Designing a minibinder against epoxyqueuosine reductase QueH

How does a small protein grip a surface made largely of loops and rich in lysine? This site on bacterial epoxyqueuosine reductase QueH offers flexible positive charges, exposed backbone and a few tyrosine rings, and water competes for every polar group. All structures and outcomes here are computed, so any effect on binding, however plausible, remains a prediction.

Target sequence: MGKINYNLKMEEIIKSIKKEDKRPRLLLQVCCAPCSSSVLTRLREYFDIDIYYYNPNIYPANELNKRVETVKELVDEMNLDSKVIFPENNPEDFYKFVENRKNDHEGGDSCYKCYQLRLEKSAKYAKENSFDYFTTTLSISPYKNSTWLNEIGEKLEEKYEIKYLYSDFKKKNGYKDSIDLSKKYNLYRQDYCGCVFSFKEMQEKKHEK

Starting binder, 74 residues: QPIPYDVLDFSDEELRDAGFSPEAIAVVAEARAAFDRRLRELGAEDEDSRYEWEDDFLLEYIARNGAEPLFRRQ

Predicted structure:
Amino acid sequence: MGKINYNLKMEEIIKSIKKEDKRPRLLLQVCCAPCSSSVLTRLREYFDIDIYYYNPNIYPANELNKRVETVKELVDEMNLDSKVIFPENNPEDFYKFVENRKNDHEGGDSCYKCYQLRLEKSAKYAKENSFDYFTTTLSISPYKNSTWLNEIGEKLEEKYEIKYLYSDFKKKNGYKDSIDLSKKYNLYRQDYCGCVFSFKEMQEKKHEK
Amino acid sequence: QPIPYDVLDFSDEELRDAGFSPEAIAVVAEARAAFDRRLRELGAEDEDSRYEWEDDFLLEYIARNGAEPLFRRQ
């Protein structure tokens, strides 16, 4: 049985938006500026985009701040009229999920719950602030599973009565474009995924060689 | 159940930029070449066919070849 083509689903929604001659409001969950540069470039023609930066997994705090500031710099450099919404960041929101991860070596369940945490807060904010859609940049990464993200988004759409924009941002050269745009805008590029576990693995590898 | 990384659409350069090890990149390159051959033999080299079949192909490939690097973080 074949994989659902979530990029095609997004394109179908965009075609409908164009026919209605509307610019819906989109809340875009963002983790980092490089990934968001490609997504923003692709979507800015069709949506009024605000950015939702909620990533309680990112450690340490100075890395979080660096990433948020880089996103703000990107919005300015692209001449976007987007707000960057940075809600109260409480690392304990993330640590509640990883309490069991100390004994969970599979990693998959923890990653799925991390996606749920970030996407759910985004969906709730989008509904409460009268957005038309919400979505995430996470599908641009080879490390992220687009099926999981879209299934979570679909469930949240039903739960909060807010439309999820189906997406698969690695398609149509999305990752390559993020590389090129990062060079064009001289964006900070992180060398680990952001969480405390990835940070510790990165430090250990540096000391091993 | 864990689902493998969405790696078949990425070039070696993109995977290197994303932090994949040389061993992982080599395994993905072999899987990609095998997938391209399968699609060519089926006359299904279009983008929709690639999208439809890539996850099932990758899971089959991993099951047969033990492609552990496709699940590892760098």

Each candidate edits the incumbent, the best design so far, and is compared with it. Edited positions always belong to the binder.

Problem: What does D6Q do in the binder's opening loop?

Solution: It ranks better and becomes the incumbent. D6 forms salt bridges with target K3 and K170 and hydrogen bonds with P142 and S146, whereas neutral Q6 only rests against K170. The pose shifts, and binder Y5 takes over the backbone hydrogen bond to target P142 while settling against K144 and N145. This new seating may outweigh the lost charge pairs.

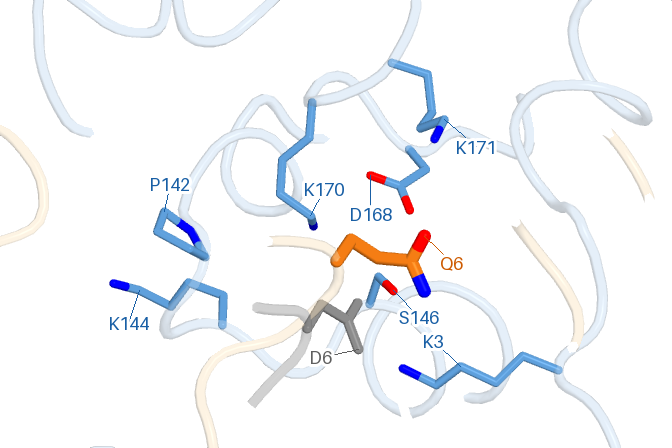
D6Q near target P142 and K170, with the old side chain gray, the new one orange and target residues blue. The close-ups each come from a single predicted structure, whose polar contacts are dashed; some don't hold up in repeat predictions, and the text doesn't count them.

Problem: How do D17E, D55S and Q74N fare together?

Solution: The candidate scores below the incumbent. In helix 1, D17 hydrogen-bonds to target Y175 and pairs with R189; the longer E17 keeps only the contact with I179. S55 gives up a salt bridge to target K3, while position 74 grazes target K205 either way. No single edit can be blamed.

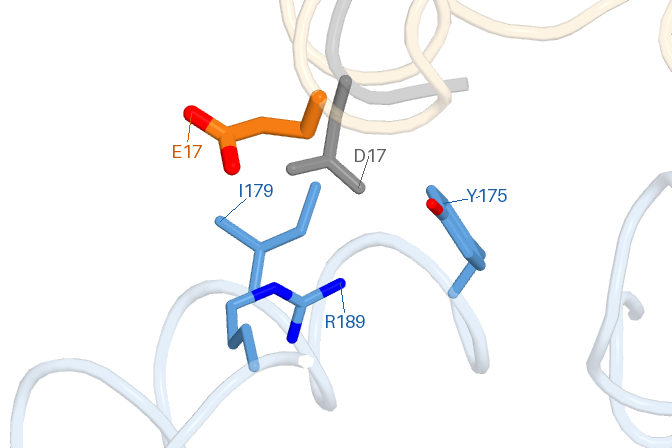
D17E beside target Y175, I179 and R189.

Problem: What follows from Y51D in helix 3 with Q74F at the tail?

Solution: The pair is predicted to bind worse. Y51 lies against target I4, N5, D168 and K171 and hydrogen-bonds to D168. The small D51 instead bonds to N5 and pairs with K171, and F74 gains contact with target K205. These gains may not repay the loss of a broad aromatic surface.

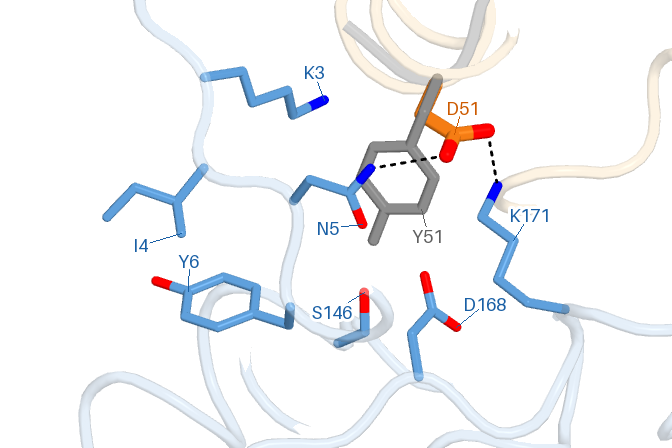
Y51D among target I4, N5, D168 and K171.

Problem: Where do A18G and D56P leave the design?

Solution: It underperforms in silico. G18 keeps the backbone hydrogen bond to target Y143, and P56 loses only a faint touch on target M1. Elsewhere, binder E13 loses its salt bridge to target K176. Glycine and proline both tend to destabilize helices, which could matter here.

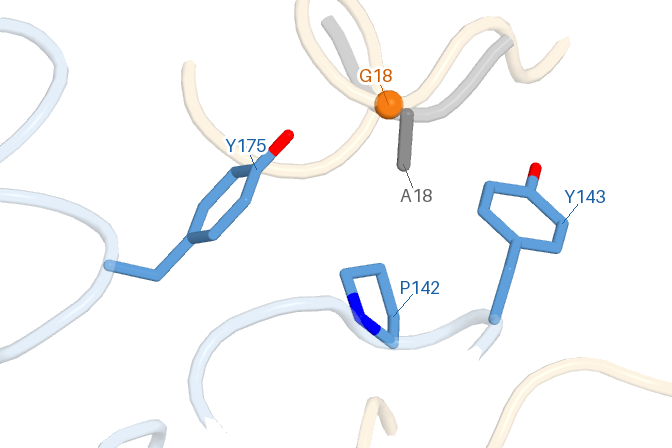
A18G near target P142, Y143 and Y175.

Problem: What happens with P4S, Y5H and E52L?

Solution: This candidate ranks far worse. Binder P4 and Y5 cover the target loop from P142 to N145, but S4 and H5 hardly reach it, and the hydrogen bonds from position 5 disappear. L52 trades contact with target G2 and a backbone bond to K3 for packing along K3, I4 and N5. The loosened opening loop is a plausible cause.

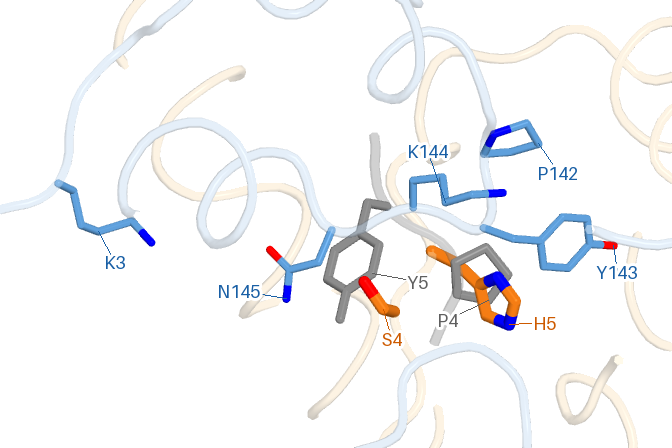
Y5H and P4S beside target P142, Y143, K144 and N145.

Problem: What is the effect of W53E alone, in helix 3?

Solution: It is expected to reduce affinity sharply. W53 lies against target M1 and G2, and with glutamate there the complex has no reliable pose. Losing that small patch does not by itself explain so large a drop.

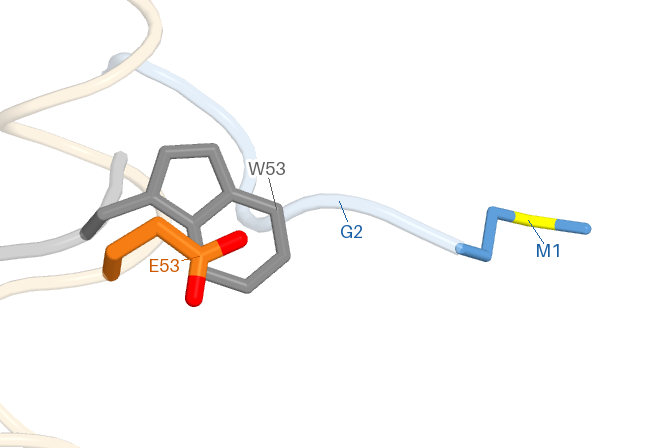
W53E beside target M1 and G2.

Problem: And F20M, in the loop after helix 1?

Solution: It scores far below the incumbent, with no dependable placement. F20 only brushes target Y143, so its contacts say little. The rigid ring may support the binder's own fold in a way flexible methionine cannot.

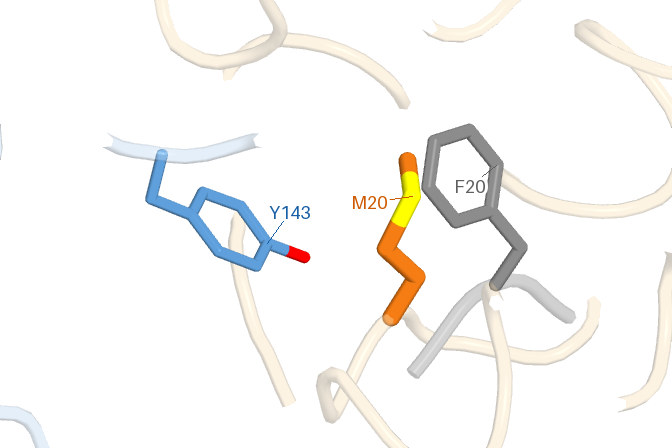
F20M near target Y143.

Problem: How does E52N compare?

Solution: It is predicted to bind much worse, and its position on the target is uncertain. E52 touches target G2 and bonds backbone to backbone with K3. Asparagine could in principle keep that bond, so its poorer fit to a helix may be involved.

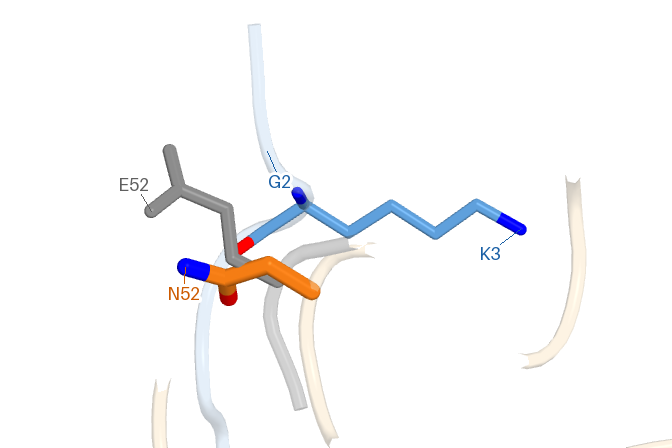
E52N beside target G2 and K3.

Problem: What comes of combining P4L and E14Q?

Solution: The combination ranks far worse and yields no trustworthy pose. P4 sits on target P142 and Y143, while E14, in helix 1, lies along target Y175 and K176 and hydrogen-bonds to the K176 backbone. Leucine removes proline's rigidity and glutamine removes a charge; either could be responsible.

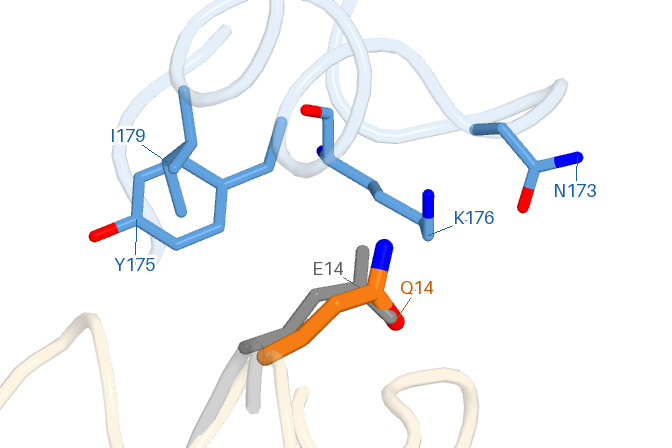
E14Q near target Y175, K176 and I179.

Problem: How does the binder respond to E13M, F20W and D56V?

Solution: It underperforms badly in silico, without a settled pose. Methionine cannot reproduce the salt bridges from E13 to target K176 and K183. Positions 20 and 56 scarcely meet the target, though a bulkier ring and a branched side chain might disturb the fold.

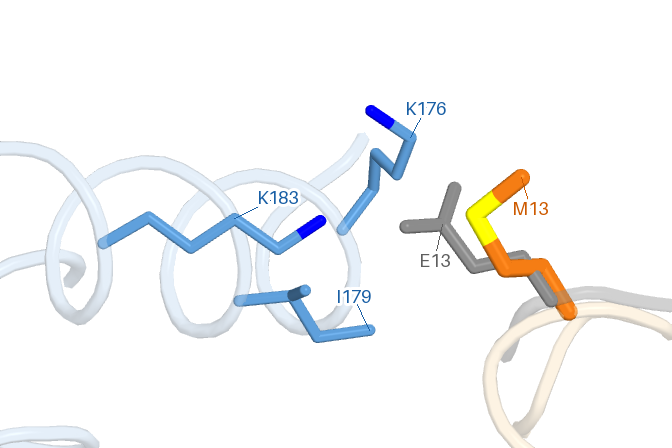
E13M beside target K176, I179 and K183.

Problem: What about E14G, D56G and Q74A?

Solution: Together they are expected to reduce affinity greatly, and no clear docking emerges. D56 and Q74 have only glancing contacts, with target M1 and K205. G14 strips away the side chain lying on target Y175 and K176, and the new glycines may also loosen their helices.

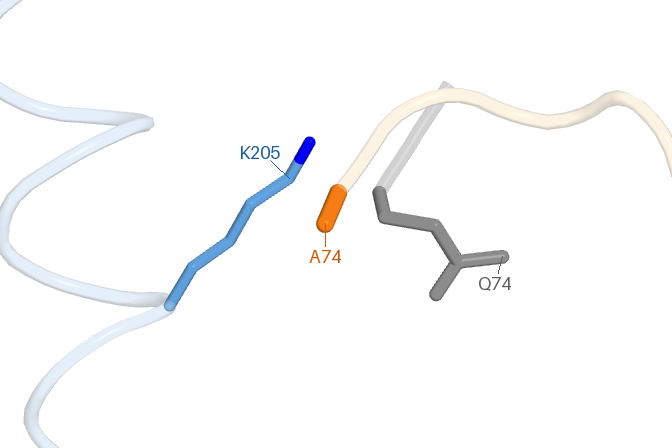
Q74A near target K205.

Problem: What do Q6G, E13Y and W53E do together?

Solution: They outperform the incumbent in silico, and all are carried forward. E13 pairs with target K176 and K183 but sits near the like charge of D180. Y13 packs against K176 and I179 and hydrogen-bonds to D180 and K183, plausibly a better match for this mixed patch. G6 and E53 hardly engage the target, and binder E54 gains a salt bridge to target K3. No edit earns sole credit, but W53E, so costly alone, evidently depends on its context.

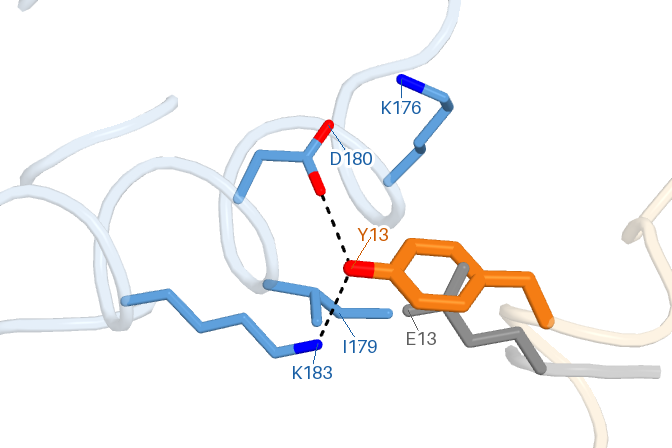
E13Y among target K176, I179, D180 and K183.

Problem: What results from D17G with E52L?

Solution: This pair is expected to enhance affinity, and it becomes the incumbent. G17 gives up the salt bridge to target R189 but hydrogen-bonds to Y175 through its backbone. L52 retains a backbone bond to target K3 and spreads its nonpolar side chain along K3, I4 and N5. Binder E53 and D56 replace E54 as partners of target K3, and binder D9 regains a salt bridge to target K171. Either edit may drive the gain, but the earlier loss involving E52L now points more toward P4S and Y5H.

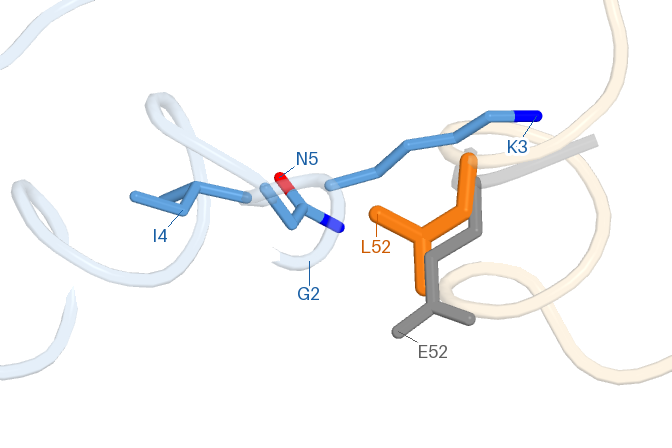
E52L along target G2, K3, I4 and N5.

Problem: How do E14K, D56E and Q74R perform?

Solution: The candidate scores far below the incumbent and cannot be placed with confidence. K14 puts a positive charge where E14 meets target K176, which may cause repulsion. E56 lengthens a partner of target K3, and R74 adds positive charge near target K205.

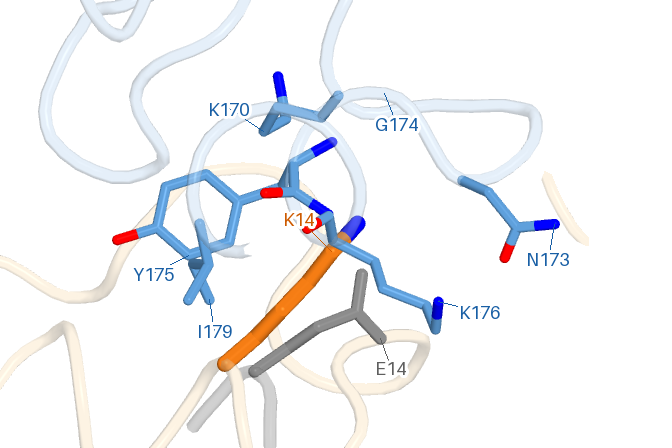
E14K near target K170, Y175 and K176.

Problem: What is the result of P2E with E14D?

Solution: Predicted binding is much worse, and the pose is unresolved. P2 only skims target E106, though glutamate there brings like charges together. D14 keeps its charge but may be too short to reach the target K176 backbone.

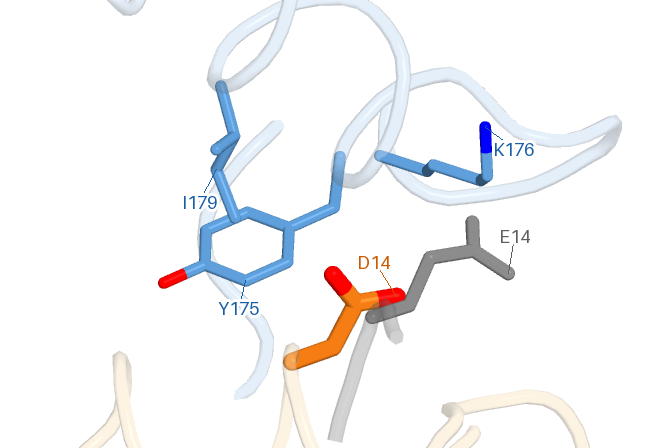
E14D beside target Y175, K176 and I179.

Problem: How do E14F and R64E rank?

Solution: They rank far worse, with no convincing pose. F14 cannot make the side-chain hydrogen bond to target K176, while R64, in helix 3, has no lasting target contact to lose. Every replacement of E14 accompanies a large drop, although none is tested alone.

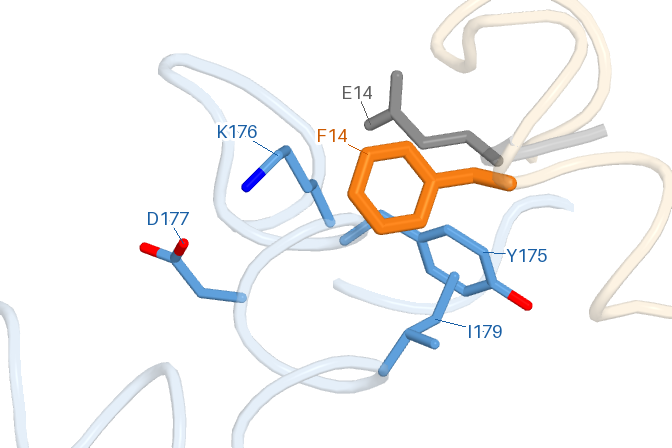
E14F near target Y175, K176 and D177.

Problem: What do Y51F, L52V and R73Y bring?

Solution: They underperform by a wide margin in silico, leaving the pose in doubt. F51 lacks the hydroxyl that bonds to target D168, and V52 offers less reach along target K3, I4 and N5. At the tail, Y73 cannot replace the salt bridge from R73 to target E106. Any of these losses could contribute.

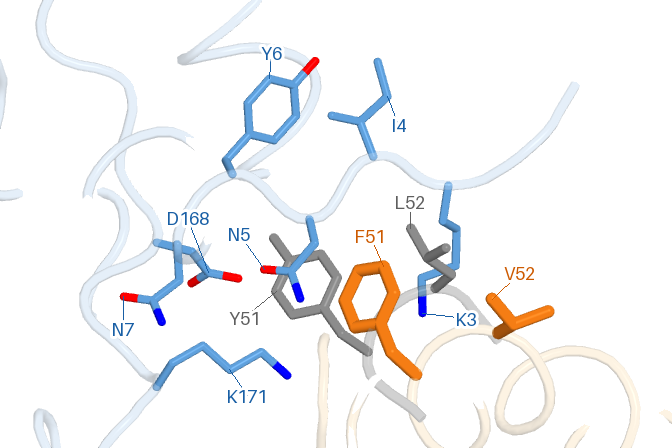
Y51F and L52V near target K3, I4, N5, D168 and K171.

The best design overall carries D6G, E13Y, D17G, E52L and W53E. It ranks far better than the start, and its modelled interface is confident.

Final binder: QPIPYGVLDFSDYELRGAGFSPEAIAVVAEARAAFDRRLRELGAEDEDSRYLEEDDFLLEYIARNGAEPLFRRQ

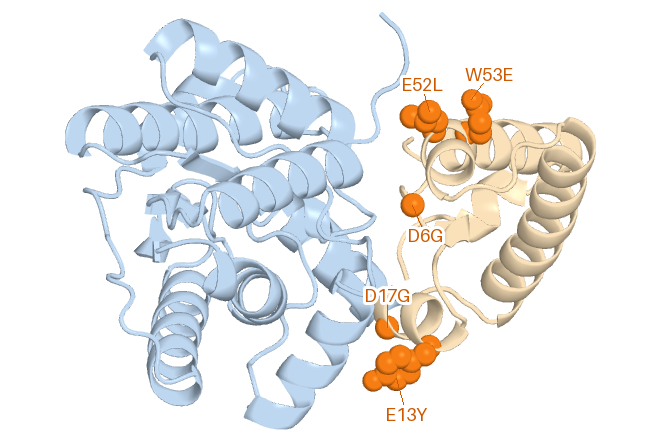
The final complex, with the target pale blue, the binder pale orange and side chains that differ from the start as orange spheres.

What, then, does this target want? The predictions favor rings at binder P4, Y5 and F10 around target P142. In helix 1 they favor tyrosine at 13, combining packing with hydrogen bonds, glutamate at 14 against target Y175 and K176, and small residues at 17 and 18 whose backbones bond to Y175. In helix 3 they favor Y51, with its hydroxyl toward target D168, and leucine at 52 along target K3 to N5.

Around these, acidic binder residues 9, 47, 53, 54 and 56 meet target K3, K171 and K172, while binder R73 pairs with target E106. The predictions argue against replacing E14, shrinking P4, Y5 or Y51, putting asparagine at 52, or altering F20 despite its slight contact. Much of this rests on combined edits, and salt bridges alone are a poor guide, since each improvement gives up some of them.